Designing a minibinder for a DUF695 protein

How can a small helical protein cover a surface where oily and charged side chains lie side by side? Burying hydrophobic groups usually pays, but a charge stripped of water needs a partner in return. This is the problem posed by our target, a DUF695 domain-containing protein from Pedobacter, whose site is built from strands and adjoining loops. All structures here, and the effects of all substitutions, are computed rather than measured.

The target, possibly one domain of the full protein: MIELDYFPDGADGVVYQVLQFRAGEPWRIFYAGELIWCMEKLDGLWYVKGKLSIPQELIEGIGGLIDQQHFNRFPMEIKIHWEAYLQEVIAQGDRQYLLVCKTGIDFERFERLFRAYIMNLVRDPWEICFRVYDAEMSEDFEVVVKGSELVY

The starting binder, 84 residues long: GIVKQARNLIARLRSSDPRRREAAAAAVSYLFDVAGLPISEEDRNELVSLSYRFKTAKDERERARVAGRMADLLERHLEEYLRR

We test each new design against the best so far, which we call the incumbent.

What happens if we make K55Y in the binder's third helix? Prediction: the substitution is computed to be neutral. Binder Lys55 forms a salt bridge with target Glu3, whereas tyrosine finds no lasting partner. That bridge appears dispensable, perhaps because water competes well for both charges. The starting design remains the incumbent.

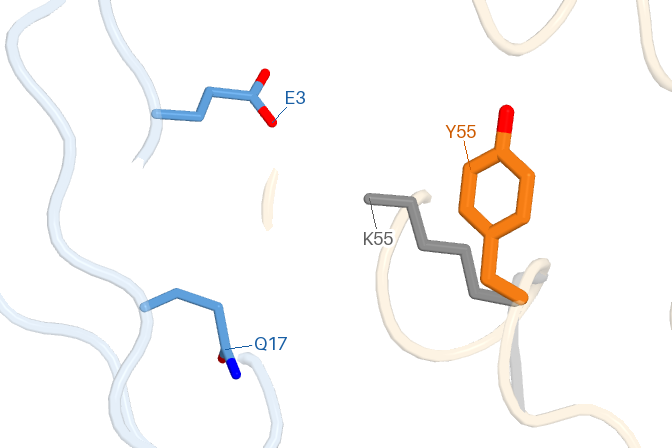
K55Y with target Glu3 and Gln17, showing the old side chain in gray, the new one in orange and target residues in blue. Throughout, dashed lines are the polar contacts of just the one model drawn; only those that persist from model to model count as bonds in the text.

How does Q5Y fare in the first helix? Prediction: it is computed to be strongly unfavorable, so Gln5 stays. The glutamine hydrogen-bonds to the backbone of target Ala135 and rests against Glu136 and Met137. Tyrosine keeps all of this and adds packing against Ala135. Elsewhere, binder Tyr30 gains a hydrogen bond to target Gln87, and binder Asp33 leaves target Met1. The ring may be awkward beside this loop, but the contacts do not explain so large a penalty.

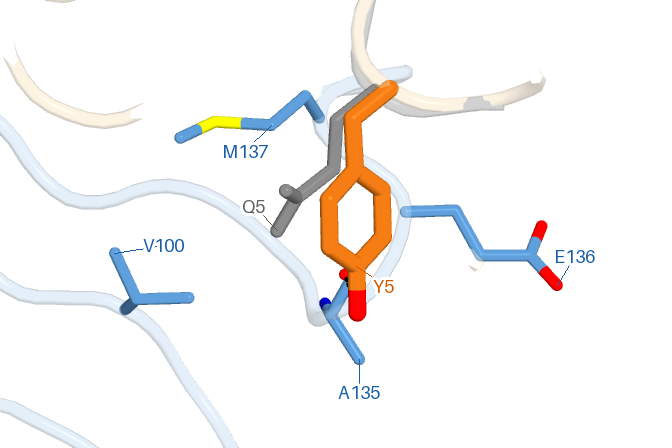
Q5Y with target Val100, Ala135, Glu136 and Met137.

What follows when E41Q removes a charge from the third helix? Prediction: little change is computed, and the incumbent stands. The salt bridge from binder Glu41 to target Arg28 becomes a hydrogen bond, while binder Asp33 loses contact with target Phe21. A neutral amide seems an adequate partner for this arginine.

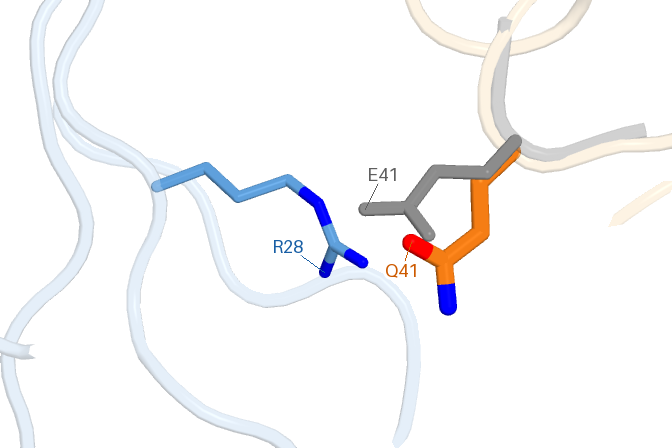
E41Q beside target Arg28.

And if S49Q lengthens a side chain further along that helix? Prediction: this design is computed to be level with the incumbent. Binder Ser49 only grazes target Gly33 and Glu34, while glutamine settles against Gly33. The added contact apparently offers little, and we keep serine.

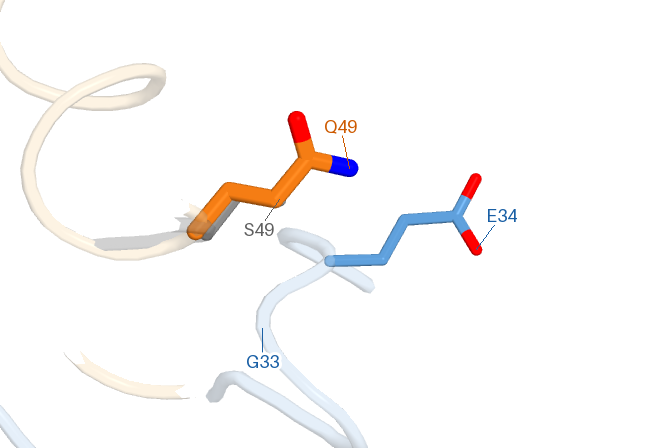
S49Q near target Gly33 and Glu34.

What does N8E do in the first helix? Prediction: the substitution is computed to be unfavorable and is set aside. Binder Asn8 hydrogen-bonds to the backbone of target Glu136. Glutamate still touches target Met137 and Ser138 but loses that bond, and the bridge from binder Arg19 to target Asp140 also goes. A plausible reason is that an amide can donate a hydrogen bond to a backbone carbonyl, whereas a carboxylate cannot and brings negative charge to an already acidic loop.

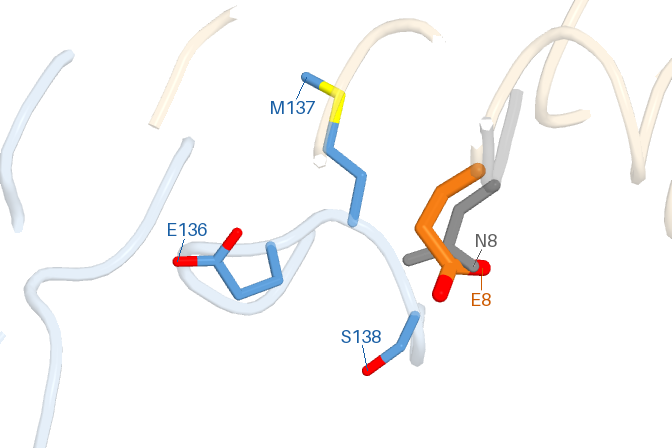
N8E with target Glu136, Met137 and Ser138.

Back in the third helix, what do you expect from E41W? Prediction: the computed effect is neutral, so Glu41 remains. Tryptophan lies against target Arg28 in place of the salt bridge. Aromatic rings can associate with arginine, but with an acid, an amide and a ring all faring alike, the simplest inference is that this position is permissive.

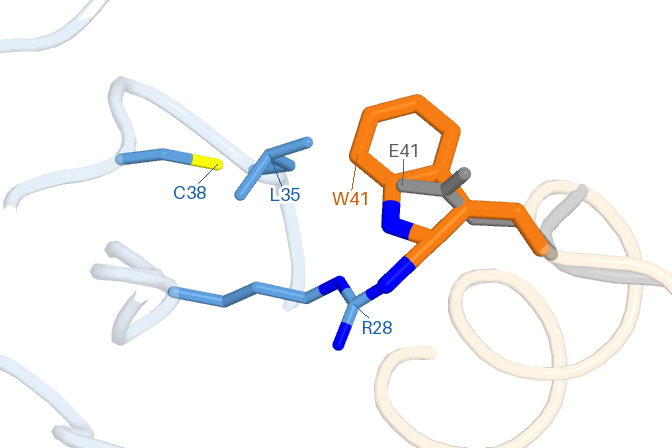
E41W with target Arg28, Leu35 and Cys38.

How about R19F in the second helix? Prediction: it is computed to be unfavorable, and we retain arginine. Binder Arg19 pairs with target Asp140, while phenylalanine makes no persistent contact with the target. Binder Asp33 gains a backbone hydrogen bond with target Arg22, which apparently does not make up for removing a positive charge near the aspartate.

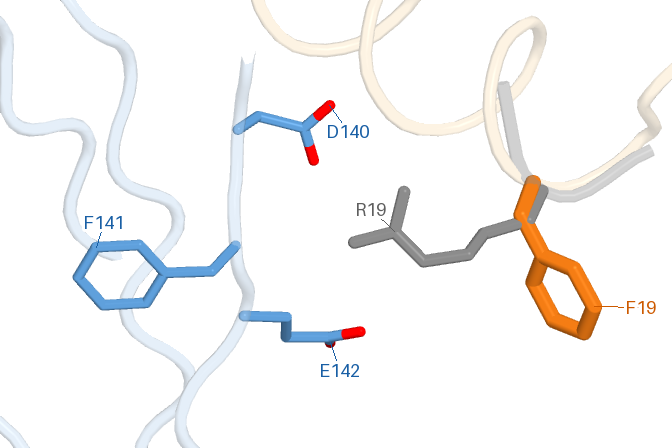
R19F with target Asp140, Phe141 and Glu142.

Where does K55L, in the third helix, leave us? Prediction: leucine is computed to be unfavorable, so Lys55 stays. The bridge to target Glu3 vanishes, but tyrosine loses it too without penalty, so that alone cannot be the cause. Here binder Arg19 also loses its bridge to target Asp140, while binder Gly1 gains a backbone hydrogen bond with target Glu136. The cost may therefore come from a shift in how the binder sits.

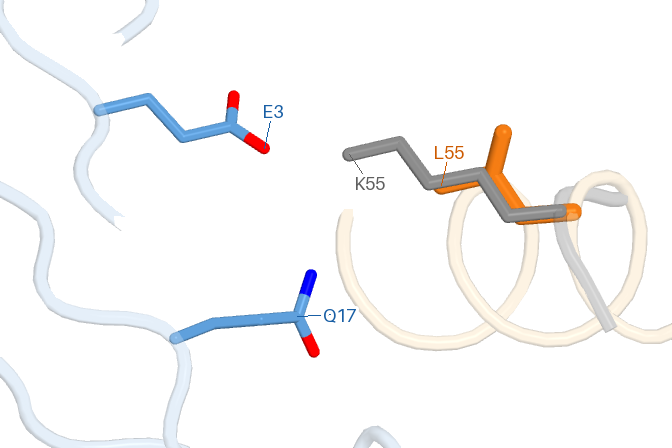
K55L with target Glu3 and Gln17.

What comes of D33T in the second helix? Prediction: the substitution is computed to be favorable, and this design becomes the incumbent. Binder Asp33 touches target Met1 and Phe21. Threonine keeps only the Phe21 contact, and binder Phe32 and Ile39 now join it at that ring. Exchanging a carboxylate for an uncharged side chain with a methyl group plausibly makes this hydrophobic patch easier to bury.

The third helix gives something up. Binder Glu41, Asn45 and Val48 lose their respective contacts with target Arg28, Phe30 and Phe21, and binder Arg44 comes close to the like charge of target Arg22.

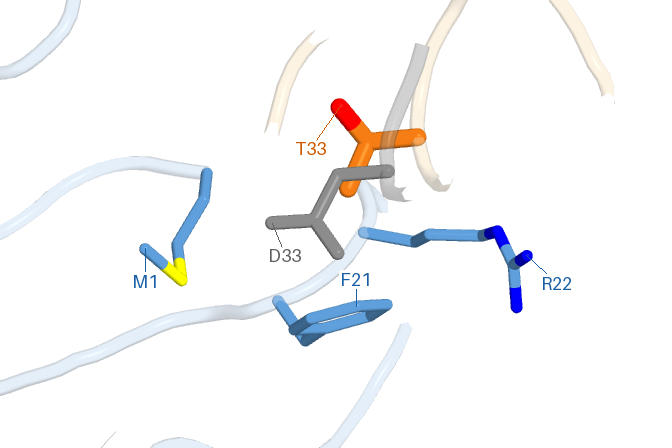
D33T with target Met1, Phe21 and Arg22.

With Thr33 carried forward, what does A23S do in the second helix? Prediction: it is computed to be neutral and is not adopted. Serine preserves alanine's packing against target Arg131 and its backbone hydrogen bond with Tyr133, and adds a hydrogen bond to Asp140. However, binder Asn8 leaves target Met137, and binder Arg12 and Ala24 lose hydrogen bonds with target Ser138 and Tyr133, respectively. Gains and losses may simply cancel.

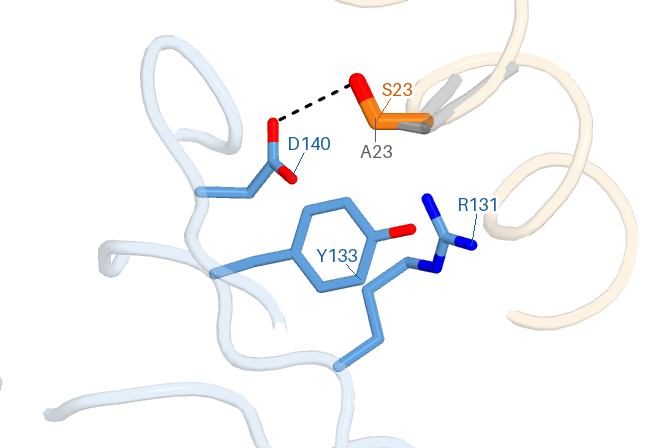
A23S with target Arg131, Tyr133 and Asp140.

What if E22K reverses the charge next door? Prediction: no appreciable difference is computed, and Glu22 stays. The glutamate only brushes target Arg131, and lysine puts a positive charge near it. We might expect repulsion, but a flexible side chain at the edge of an interface is probably well screened by water.

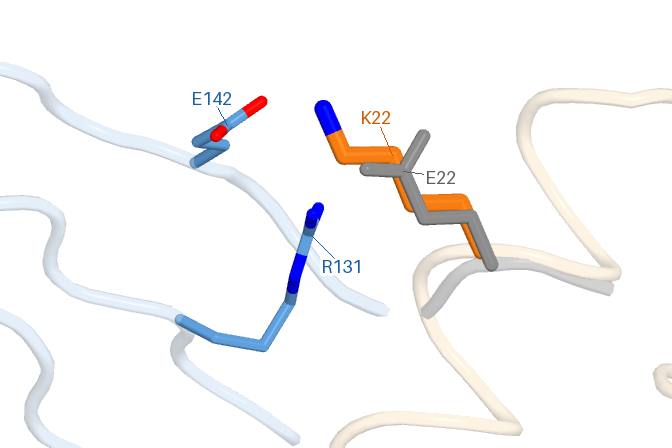
E22K with target Arg131 and Glu142.

How does the third helix respond to R44Q? Prediction: glutamine is computed to be favorable, giving us a new incumbent. Binder Arg44 touches target Phe21 and forms a salt bridge with Glu25, but it also sits near target Arg22 and Arg28. Glutamine keeps the Phe21 contact without the charge, so relief from repulsion probably outweighs the lost bridge.

Nearby, binder Thr33 gains a backbone hydrogen bond with target Arg22, and binder Glu41 and Asn45 recover their contacts with target Arg28 and Phe30. Further off, binder Asn8, Arg12 and Ala24 give up contacts with target Met137, Ser138 and Tyr133, respectively.

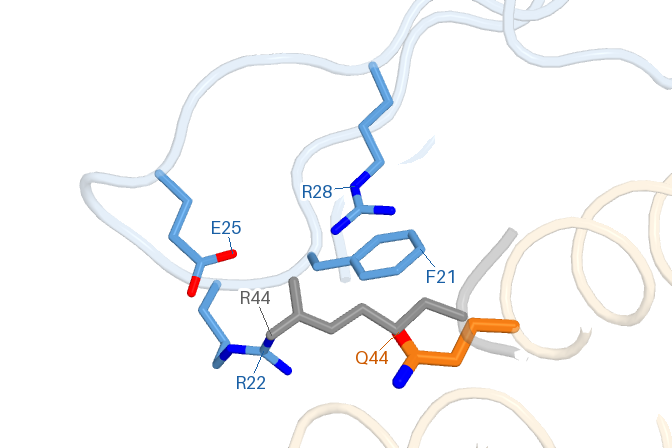
R44Q with target Phe21, Arg22, Glu25 and Arg28.

With Thr33 and Gln44 in place, what is the effect of S29M in the second helix? Prediction: it is computed to be strongly unfavorable, and we keep serine. Binder Ser29 touches target Met1, and methionine reaches Phe21 as well. The first helix regains some contacts, but binder Thr33, Glu41 and Ser49 lose interactions with target Arg22, Arg28 and Gly33, respectively. The longer side chain may crowd the arrangement around Phe21.

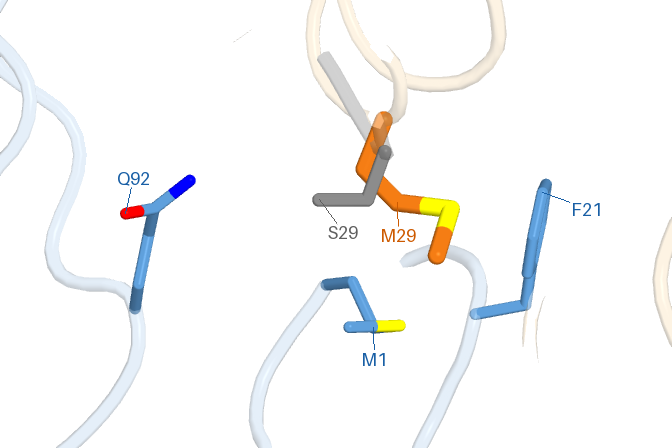
S29M with target Met1, Phe21 and Gln92.

What does A23S do on the present incumbent? Prediction: once again it is computed to be neutral, so Ala23 remains. Serine keeps the backbone bond with target Tyr133 and bonds to Asp140, but no longer rests against Arg131. Binder Glu22 pairs with that arginine, while contacts around target Phe21, Arg22 and Arg28 are reshuffled. As before, the extra hydrogen bond seems to be part of an even trade.

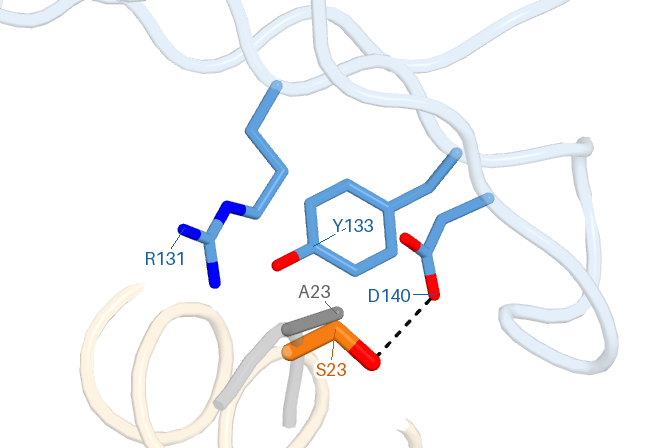
A23S beside target Arg131, Tyr133 and Asp140.

What about L73I, in the fourth helix? Prediction: this design is computed to be strongly unfavorable and is discarded. Neither side chain has a steady contact with the target. Binder Ala27 loses target Met137 while binder Asn8, Leu9 and Arg12 gain contacts, which does not account for the outcome. Isoleucine branches close to the backbone and might disturb the binder's own helical packing, though that is conjecture.

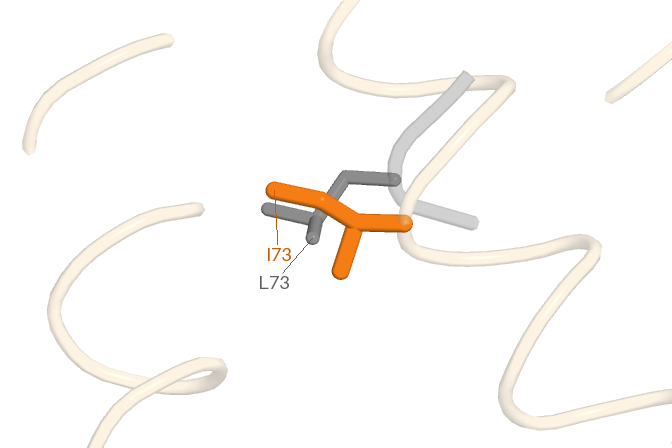
L73I, with no target residue near enough to draw.

And what of E46R, a charge reversal in the third helix? Prediction: it is computed to be neutral, leaving the incumbent in place. Neither glutamate nor arginine engages the target consistently, which probably explains why the sign of the charge matters so little.

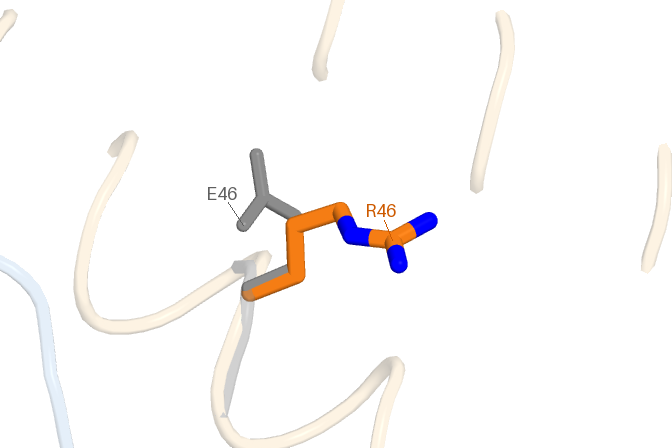
E46R, with no target residue within drawing range.

The best design overall therefore carries D33T and R44Q. It is computed to be far more favorable than the start, and its interface is predicted with confidence.

Its sequence: GIVKQARNLIARLRSSDPRRREAAAAAVSYLFTVAGLPISEEDQNELVSLSYRFKTAKDERERARVAGRMADLLERHLEEYLRR

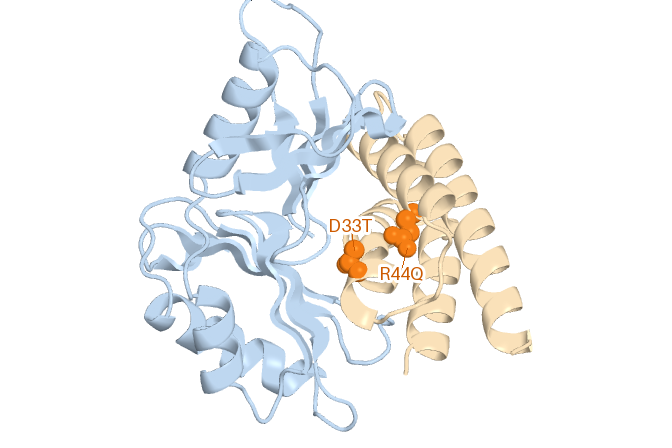
The whole final complex, with the target in pale blue, the binder in pale orange and the side chains changed by D33T and R44Q as orange spheres.

So what does this target want from a binder? In the modelled complex, binder Ala27, Tyr30 and Val34 cover a largely hydrophobic surface that includes target Ile90, Leu98, Val100, Tyr133 and Met137, while binder Val48 meets target Leu19, Phe21 and Phe30. These positions appear to carry the interface, although no substitution tests them. Along the target loop from Ala135 to Ser138, the predictions favor the binder amides Gln5 and Asn8, both bonded to its backbone. Around target Phe21 and its neighboring arginines, they favor uncharged, polar binder residues: a small serine at 29, threonine at 33 and glutamine at 44.

The predictions also favor keeping binder Leu73 and Arg19, even though Arg19 no longer pairs with target Asp140 in the best design. Binder positions 22, 23, 41, 46 and 49 tolerate the substitutions tried, and 55 accepts tyrosine but fares worse with leucine. The choices to avoid, on these predictions, are tyrosine at 5, an acid at 8 or 33, phenylalanine at 19, methionine at 29, a positive charge at 44 and isoleucine at 73.